Mutating a minibinder against an OmpR family response regulator

The target, a DNA-binding response regulator of the OmpR family from Actinomycetes (possibly a single domain of it): MAAQRVLVAEDDPDIGLLIDFKLAQAGLDVITVADGAVVLDRARATEPDLFLLDVHLPGRSGLELCADLRQDPITRDKPIMLLSGGAHQWEIDEGLAAGANEYLVKPFSPAKLLEHVQNLLSAP

The starting binder, 63 residues long: QLSDEELIKAVKELSKLVKEILKNGSIEEAAKAVKERVDKQPPKDKELWRLIADRLFEILEKQ

A model of the two together, with the target as the first chain:
Amino acid sequence: MAAQRVLVAEDDPDIGLLIDFKLAQAGLDVITVADGAVVLDRARATEPDLFLLDVHLPGRSGLELCADLRQDPITRDKPIMLLSGGAHQWEIDEGLAAGANEYLVKPFSPAKLLEHVQNLLSAP
Amino acid sequence: QLSDEELIKAVKELSKLVKEILKNGSIEEAAKAVKERVDKQPPKDKELWRLIADRLFEILEKQ
């Protein structure tokens, strides 16, 4: 089977490497970008199976990206997971309302992040 | 679980080391320093640290 592809948008290089390495070790094909502004073009070029987006990104926020991805026929049905330091319920609700399937709070367990990614990738 | 703790440690230490060196140095100097840091790890952790280092430089080259 071809490896499933995850596009990770995260501007903190430590968090980006952590996620990239953990997902790649599980056999996923990982594309990591640090600038929200490039996510849509990269998504069209690489057709990821899942998006993992930090809410706070330079260029374009994770919330704005959720809306963009839900409007594009190529990406609108793909699972989206948000990452954020914001743990208040209203922040989580805002992310889900923007189109995300899940919301994960920083700091997170790499093993737990992988579990959530794998669950989203395996959903019918 | 121990793997996740060592992963987080390796990411933080290697990223910090590379960032500090690249302020005034080259990628080649960063690679040398990273190799030295990996070689200092206990034998049980060296492969993990080496794989993380390899991935770090792959990402840096693609940017």

The site centered on a target helix carrying the hydrophobic residues L17, L18 and F21 and the charged residues D14, D20 and K22, with P110 and A111 alongside. The binder met it with helix 1 (D4, L7, I8, V11, S15) and helix 3 (L48, L51, I52, R55, L56, I59). All structures and outcomes here were computed, and none was checked by experiment. Each variant was built on and compared with the best design so far, called the reference, and mutations always refer to the binder.

1. L48D+I52P came out far behind in the prediction. Both original side chains had rested against target F21, and the variant could not be placed on the target with confidence. Aspartate is a poor partner for a phenyl ring, and proline disrupts helical hydrogen bonding, so either mutation could have been responsible.

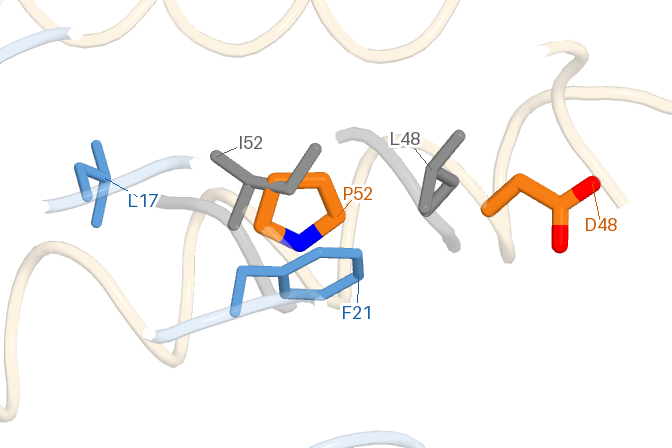
L48D+I52P near target L17 and F21, with old side chains in gray, new ones in orange and target residues in blue. Dashes in these pictures mark polar contacts in a single prediction; the text follows the consensus of the predictions, so the two can differ.

2. With D4N+I59W, predicted binding was greatly reduced. Binder D4 had formed a salt bridge with target K22, touched P110 and hydrogen-bonded to the A111 backbone, while binder I59 lay against target D20. Asparagine removed the charge and tryptophan added considerable bulk, but no reliable complex emerged to show which mattered.

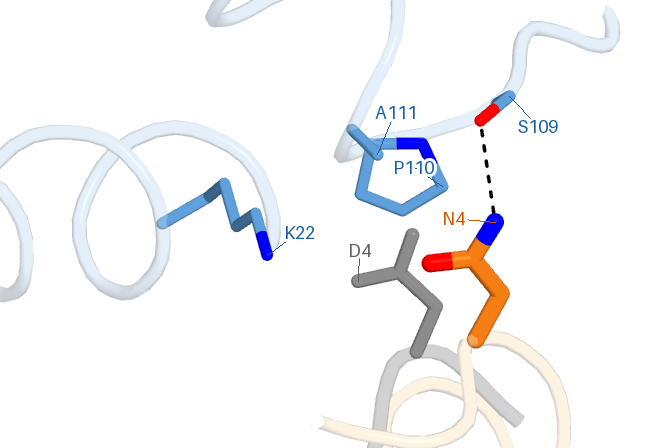
D4N with target K22, S109, P110 and A111.

3. V11L was predicted to destabilize the complex severely. The valine had sat against target D14, L17 and L18, and leucine kept only the contacts with L17 and L18. Binder L7 also lost target K22, and binder R55 lost target L17, although a salt bridge appeared between binder K19 and target D14. Both residues are hydrophobic, so the likely problem was shape, with the longer leucine nudging the surrounding interface out of place.

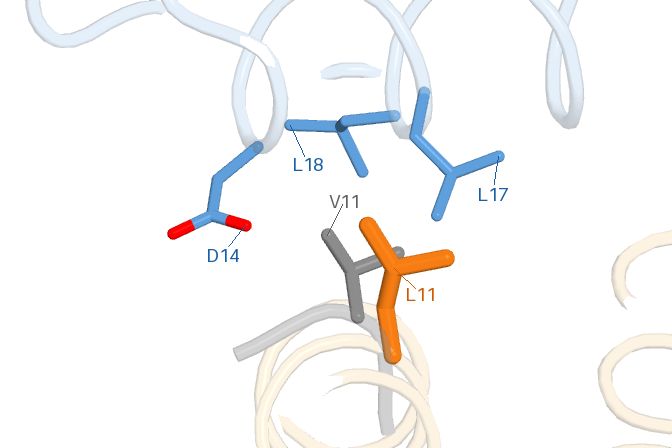
V11L beside target D14, L17 and L18.

4. I8K+R55L was predicted to be highly damaging. Binder I8 had covered target L18 and P110, and binder R55 had reached past target L17 to form a salt bridge with D20. The variant had no dependable docked structure. It brought a charge to a hydrophobic spot and removed one from beside an acid, and both changes may have contributed.

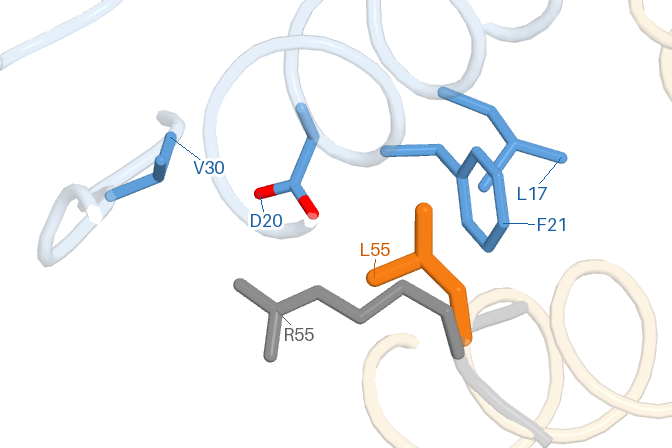
R55L laid onto the earlier design's pose, with target L17, D20, F21 and V30.

5. L51T+R55S fell far behind the reference in the prediction, and its position on the target was uncertain. Threonine offers less hydrophobic surface than the leucine that had touched target F21. Serine is uncharged and probably too short to replace the arginine's link to target D20. The two effects could not be separated.

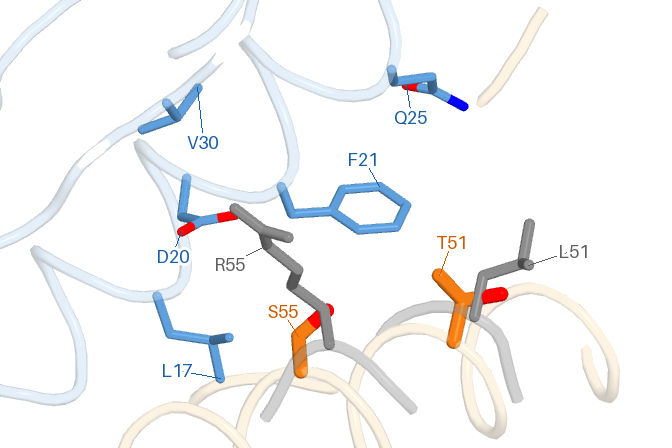
L51T+R55S with target L17, D20, F21, Q25 and V30.

6. L51Y on its own sharply reduced predicted binding. Leucine had leaned on target F21, whereas tyrosine gave no convincing binding mode. Pairing one aromatic ring with another can be favorable, but here the larger, stiffer side chain and its hydroxyl apparently did not fit the space.

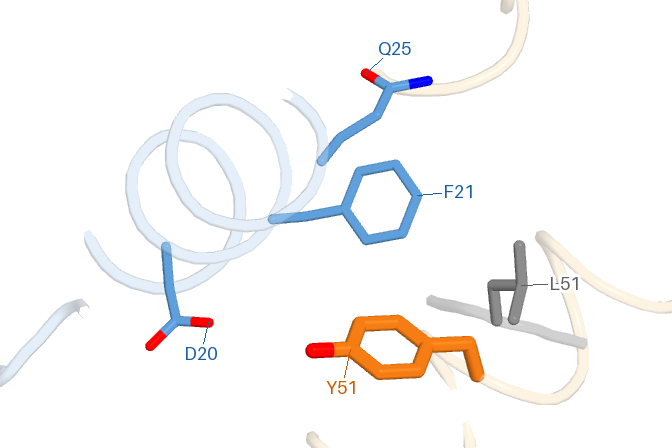
L51Y near target D20, F21 and Q25.

7. V11F+S15D was predicted to destabilize the complex strongly, leaving its geometry unresolved. Phenylalanine added bulk over target L17 and L18, where even leucine had fared poorly. Binder S15 had hydrogen-bonded to target D14, so aspartate there would put two negative charges close together. Crowding and repulsion were both plausible causes.

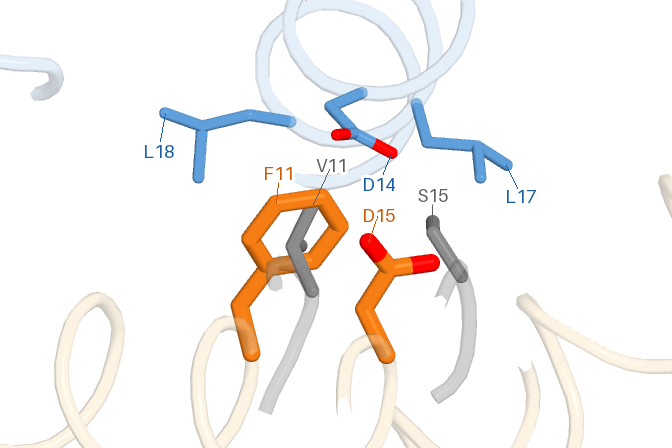
V11F+S15D facing target D14, L17 and L18.

8. For V11T+I52P, the prediction was again far behind, with no trustworthy complex. Threonine has roughly the shape of valine but would bring a hydroxyl up to target L17 and L18. Since proline also replaced the isoleucine against target F21 and may have distorted helix 3, this variant said little about threonine itself.

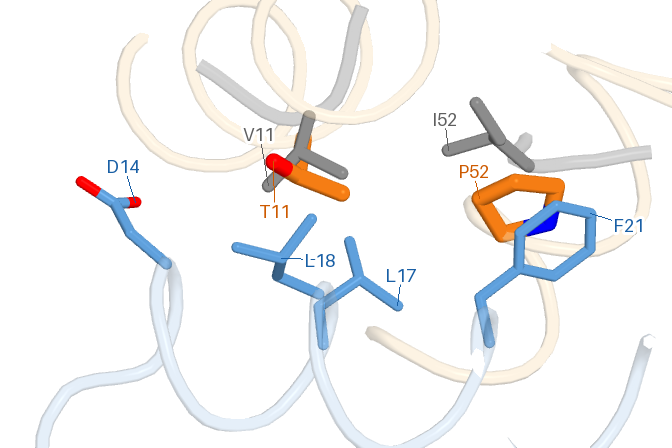
V11T+I52P with target D14, L17, L18 and F21.

9. L7R+V11L was predicted to be very damaging. Binder L7 had nestled among target L18, F21, K22 and P110, where arginine would face hydrophobic groups and another positive charge. No well-defined complex was obtained. However, V11L was already costly alone, so the effect of arginine remained unknown.

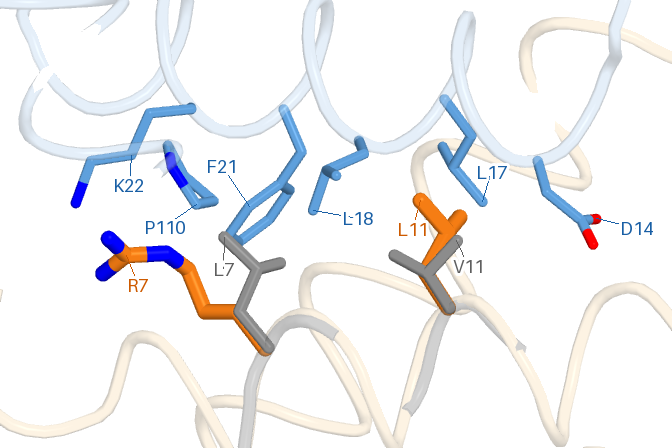
L7R+V11L laid onto the earlier design's pose, with target D14, L17, L18, F21, K22 and P110.

10. L7F came out behind in the prediction, though less dramatically. Phenylalanine kept the leucine's contacts with target L18, F21, K22 and P110, but its neighbors rearranged. Binder V11 and L56 gained target F21, and binder R55 gained target A24. Meanwhile binder L48 lost target F21, and binder V11 and S15 both lost target D14. The ring seemed to fit only by shifting the rest of the interface.

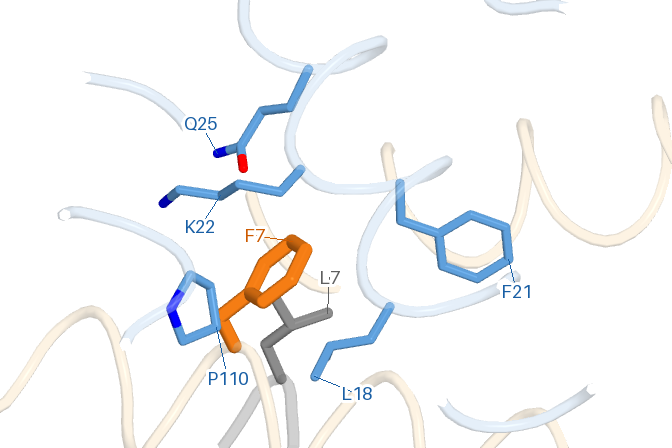
L7F among target L18, F21, K22, Q25 and P110.

11. Predicted binding was reduced by R55N+L56K. Asparagine touched target L17 and F21 and replaced the salt bridge to D20 with a hydrogen bond. Lysine stayed against target L17, as leucine had, presumably through its hydrocarbon stem. Binder I52 and I59 gained target L17, while binder D4 lost its salt bridge to target K22. Weaker pairing with the acid or a charge beside the hydrophobic patch could explain the decline.

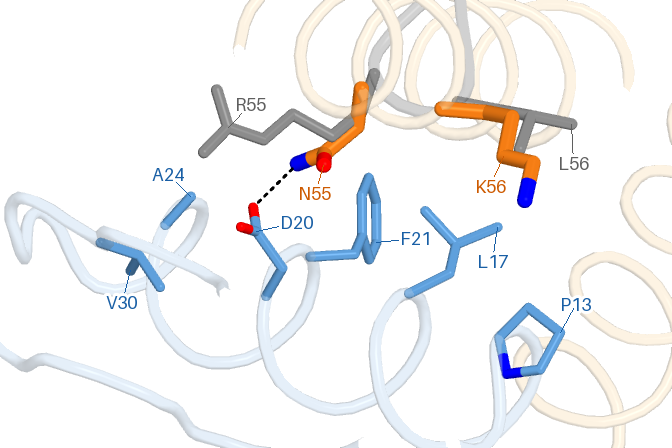
R55N+L56K with target P13, L17, D20, F21, A24 and V30.

12. L51Y+I52A was predicted to destabilize the complex greatly, and the binder had no clear placement. The mutations enlarged one side chain that had touched target F21 and shrank its neighbor, which had done the same. Any room freed by alanine did not rescue the tyrosine, which had been just as unfavorable alone.

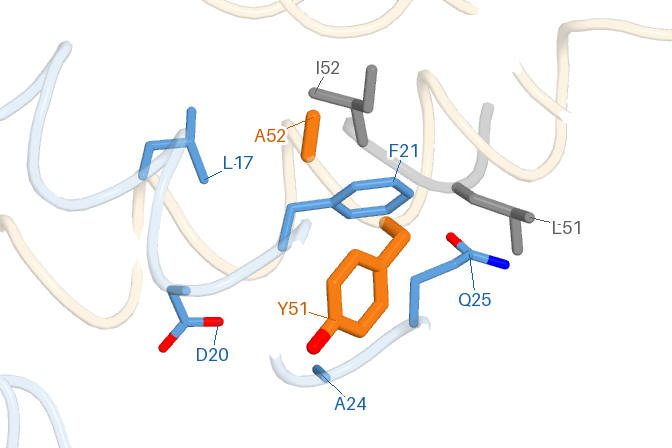
L51Y+I52A near target L17, D20, F21, A24 and Q25.

13. S15A left predicted binding essentially unchanged. Alanine gave up the serine's hydrogen bond to target D14 but still touched that residue. The bond apparently contributed little, as is common where water can compete for polar groups. The starting design remained the reference.

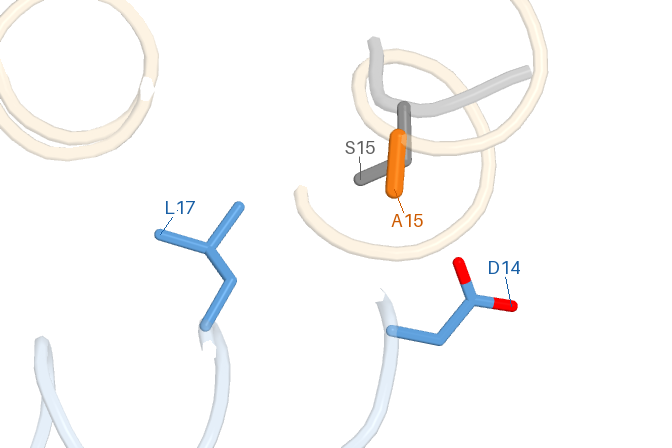
S15A beside target D14 and L17.

14. D4L came out far behind in the prediction and yielded no credible complex. Leucine could make neither the aspartate's salt bridge to target K22 nor its hydrogen bond to the A111 backbone. This suggested a need for polarity here, though it did not show that either bond was essential. Aspartate also suits the first turn of a helix, so the binder's own structure may have suffered.

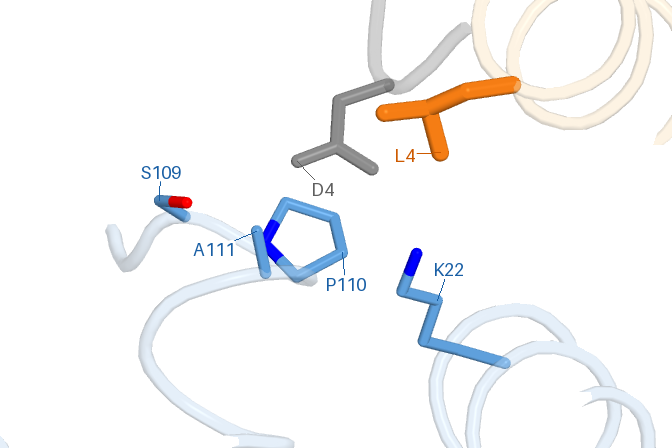
D4L with target K22, S109, P110 and A111.

15. L2Y came out ahead in the prediction and became the reference. The leucine, in the loop before helix 1, had made no consistent contact with the target, and tyrosine only grazed target K22. The salt bridge between that lysine and binder D4 disappeared, so it was evidently dispensable in this design. The contacts did not explain the improvement.

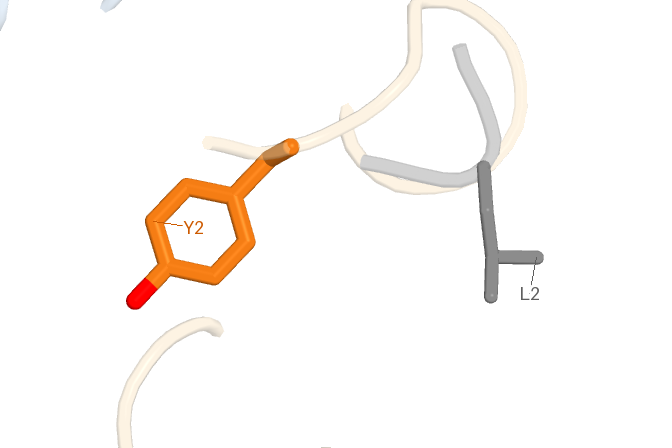
L2Y with the old binder laid onto the new pose and no target residue close enough to be drawn.

16. I52V+L56M was predicted to be advantageous, and both mutations were carried forward. In the reference, binder I52 touched target L17 and F21, and the smaller valine kept only F21. Methionine took over the leucine's contact with target L17, and binder Y2 now settled against target F21. A shorter side chain and a more flexible one may have let the surfaces fit better, but neither was tested alone.

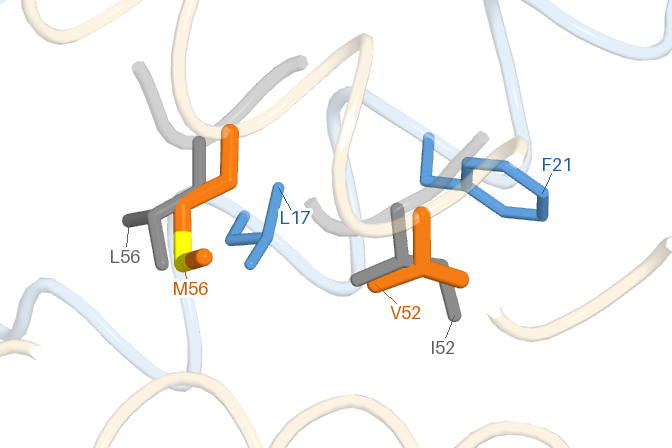
I52V+L56M against target L17 and F21.

17. With S15N+V52T, predicted binding was improved, making this the new reference. Asparagine kept the hydrogen bond to target D14, touched P13 and added a hydrogen bond to its backbone. Threonine, similar in shape to valine, contacted target L17 as well as F21. Binder R55 gained target A24, and binder I59 gained target L17 and T32. In exchange, binder L7 and I8 left target P110, and binder D4 lost its bond to the A111 backbone. The amide's longer reach and the broader helix 3 contact may both have helped, so the gain belonged to the pair.

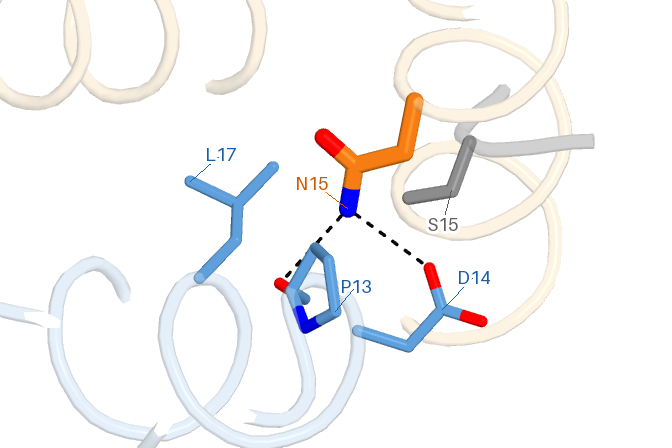
S15N with target P13, D14 and L17.

18. L51Q+I59N was predicted to be severely damaging. Glutamine still touched target F21, but asparagine only brushed target L17 and D20 and lost the isoleucine's contact with T32. Binder R55 lost target F21, A24 and a hydrogen bond to the V30 backbone. Binder D4 and L7 regained target A111 and K22, respectively, without making up the difference. Replacing two hydrophobic side chains with amides probably loosened the hold of helix 3.

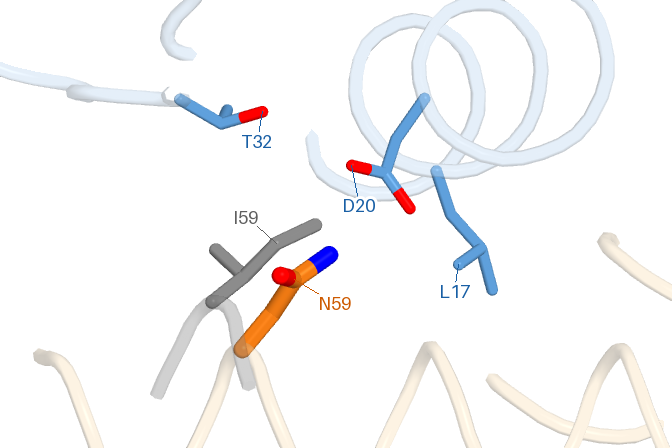
I59N near target L17, D20 and T32.

The best design overall was variant 17, carrying L2Y+S15N+I52T+L56M relative to the start. It came out far ahead of the starting binder in the prediction, with a confidently modelled interface.

Its sequence: QYSDEELIKAVKELNKLVKEILKNGSIEEAAKAVKERVDKQPPKDKELWRLTADRMFEILEKQ

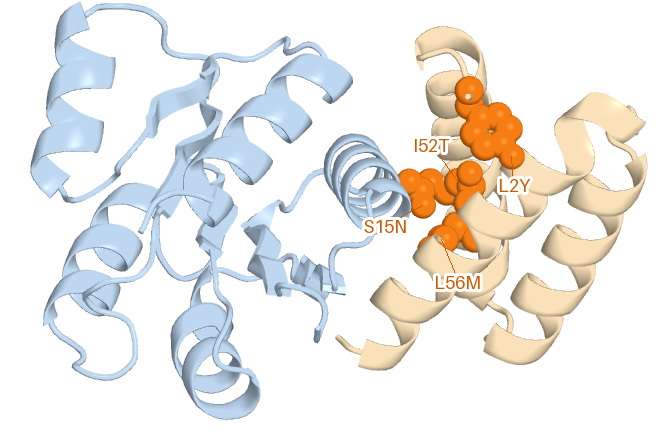
The whole final complex, with the target in pale blue, the binder in pale orange and side chains that differ from the start as orange spheres.

Overall, the predictions favored close, mostly hydrophobic coverage of target L17, L18 and F21. On binder helix 1, that meant L7, I8 and the compact V11. On helix 3 it meant L48, L51, M56 and I59, with a small branched residue such as valine or threonine at 52. Binder Y2 added a ring against target F21 from the loop.

Around that patch, the predictions favored polar partners. Binder R55 paired with target D20 and the V30 backbone, and every variant replacing it fell behind, though each had a second mutation. Binder N15 reached target P13 and D14, although alanine was tolerated there in the starting design. Binder position 4 preferred aspartate to leucine, even though its original polar bonds were gone by the end. Binder K62 and Q63 also hydrogen-bonded to target R42 and to the T32 and A34 backbone, respectively, but neither was varied.

The clearest changes to avoid, each predicted to be damaging alone, were larger side chains at binder positions 7, 11 and 51 and leucine at 4. Proline in helix 3, new charges against the hydrophobic patch, an acid facing target D14 and amides at binder 51 and 59 also looked unfavorable, but that evidence came only from paired mutations.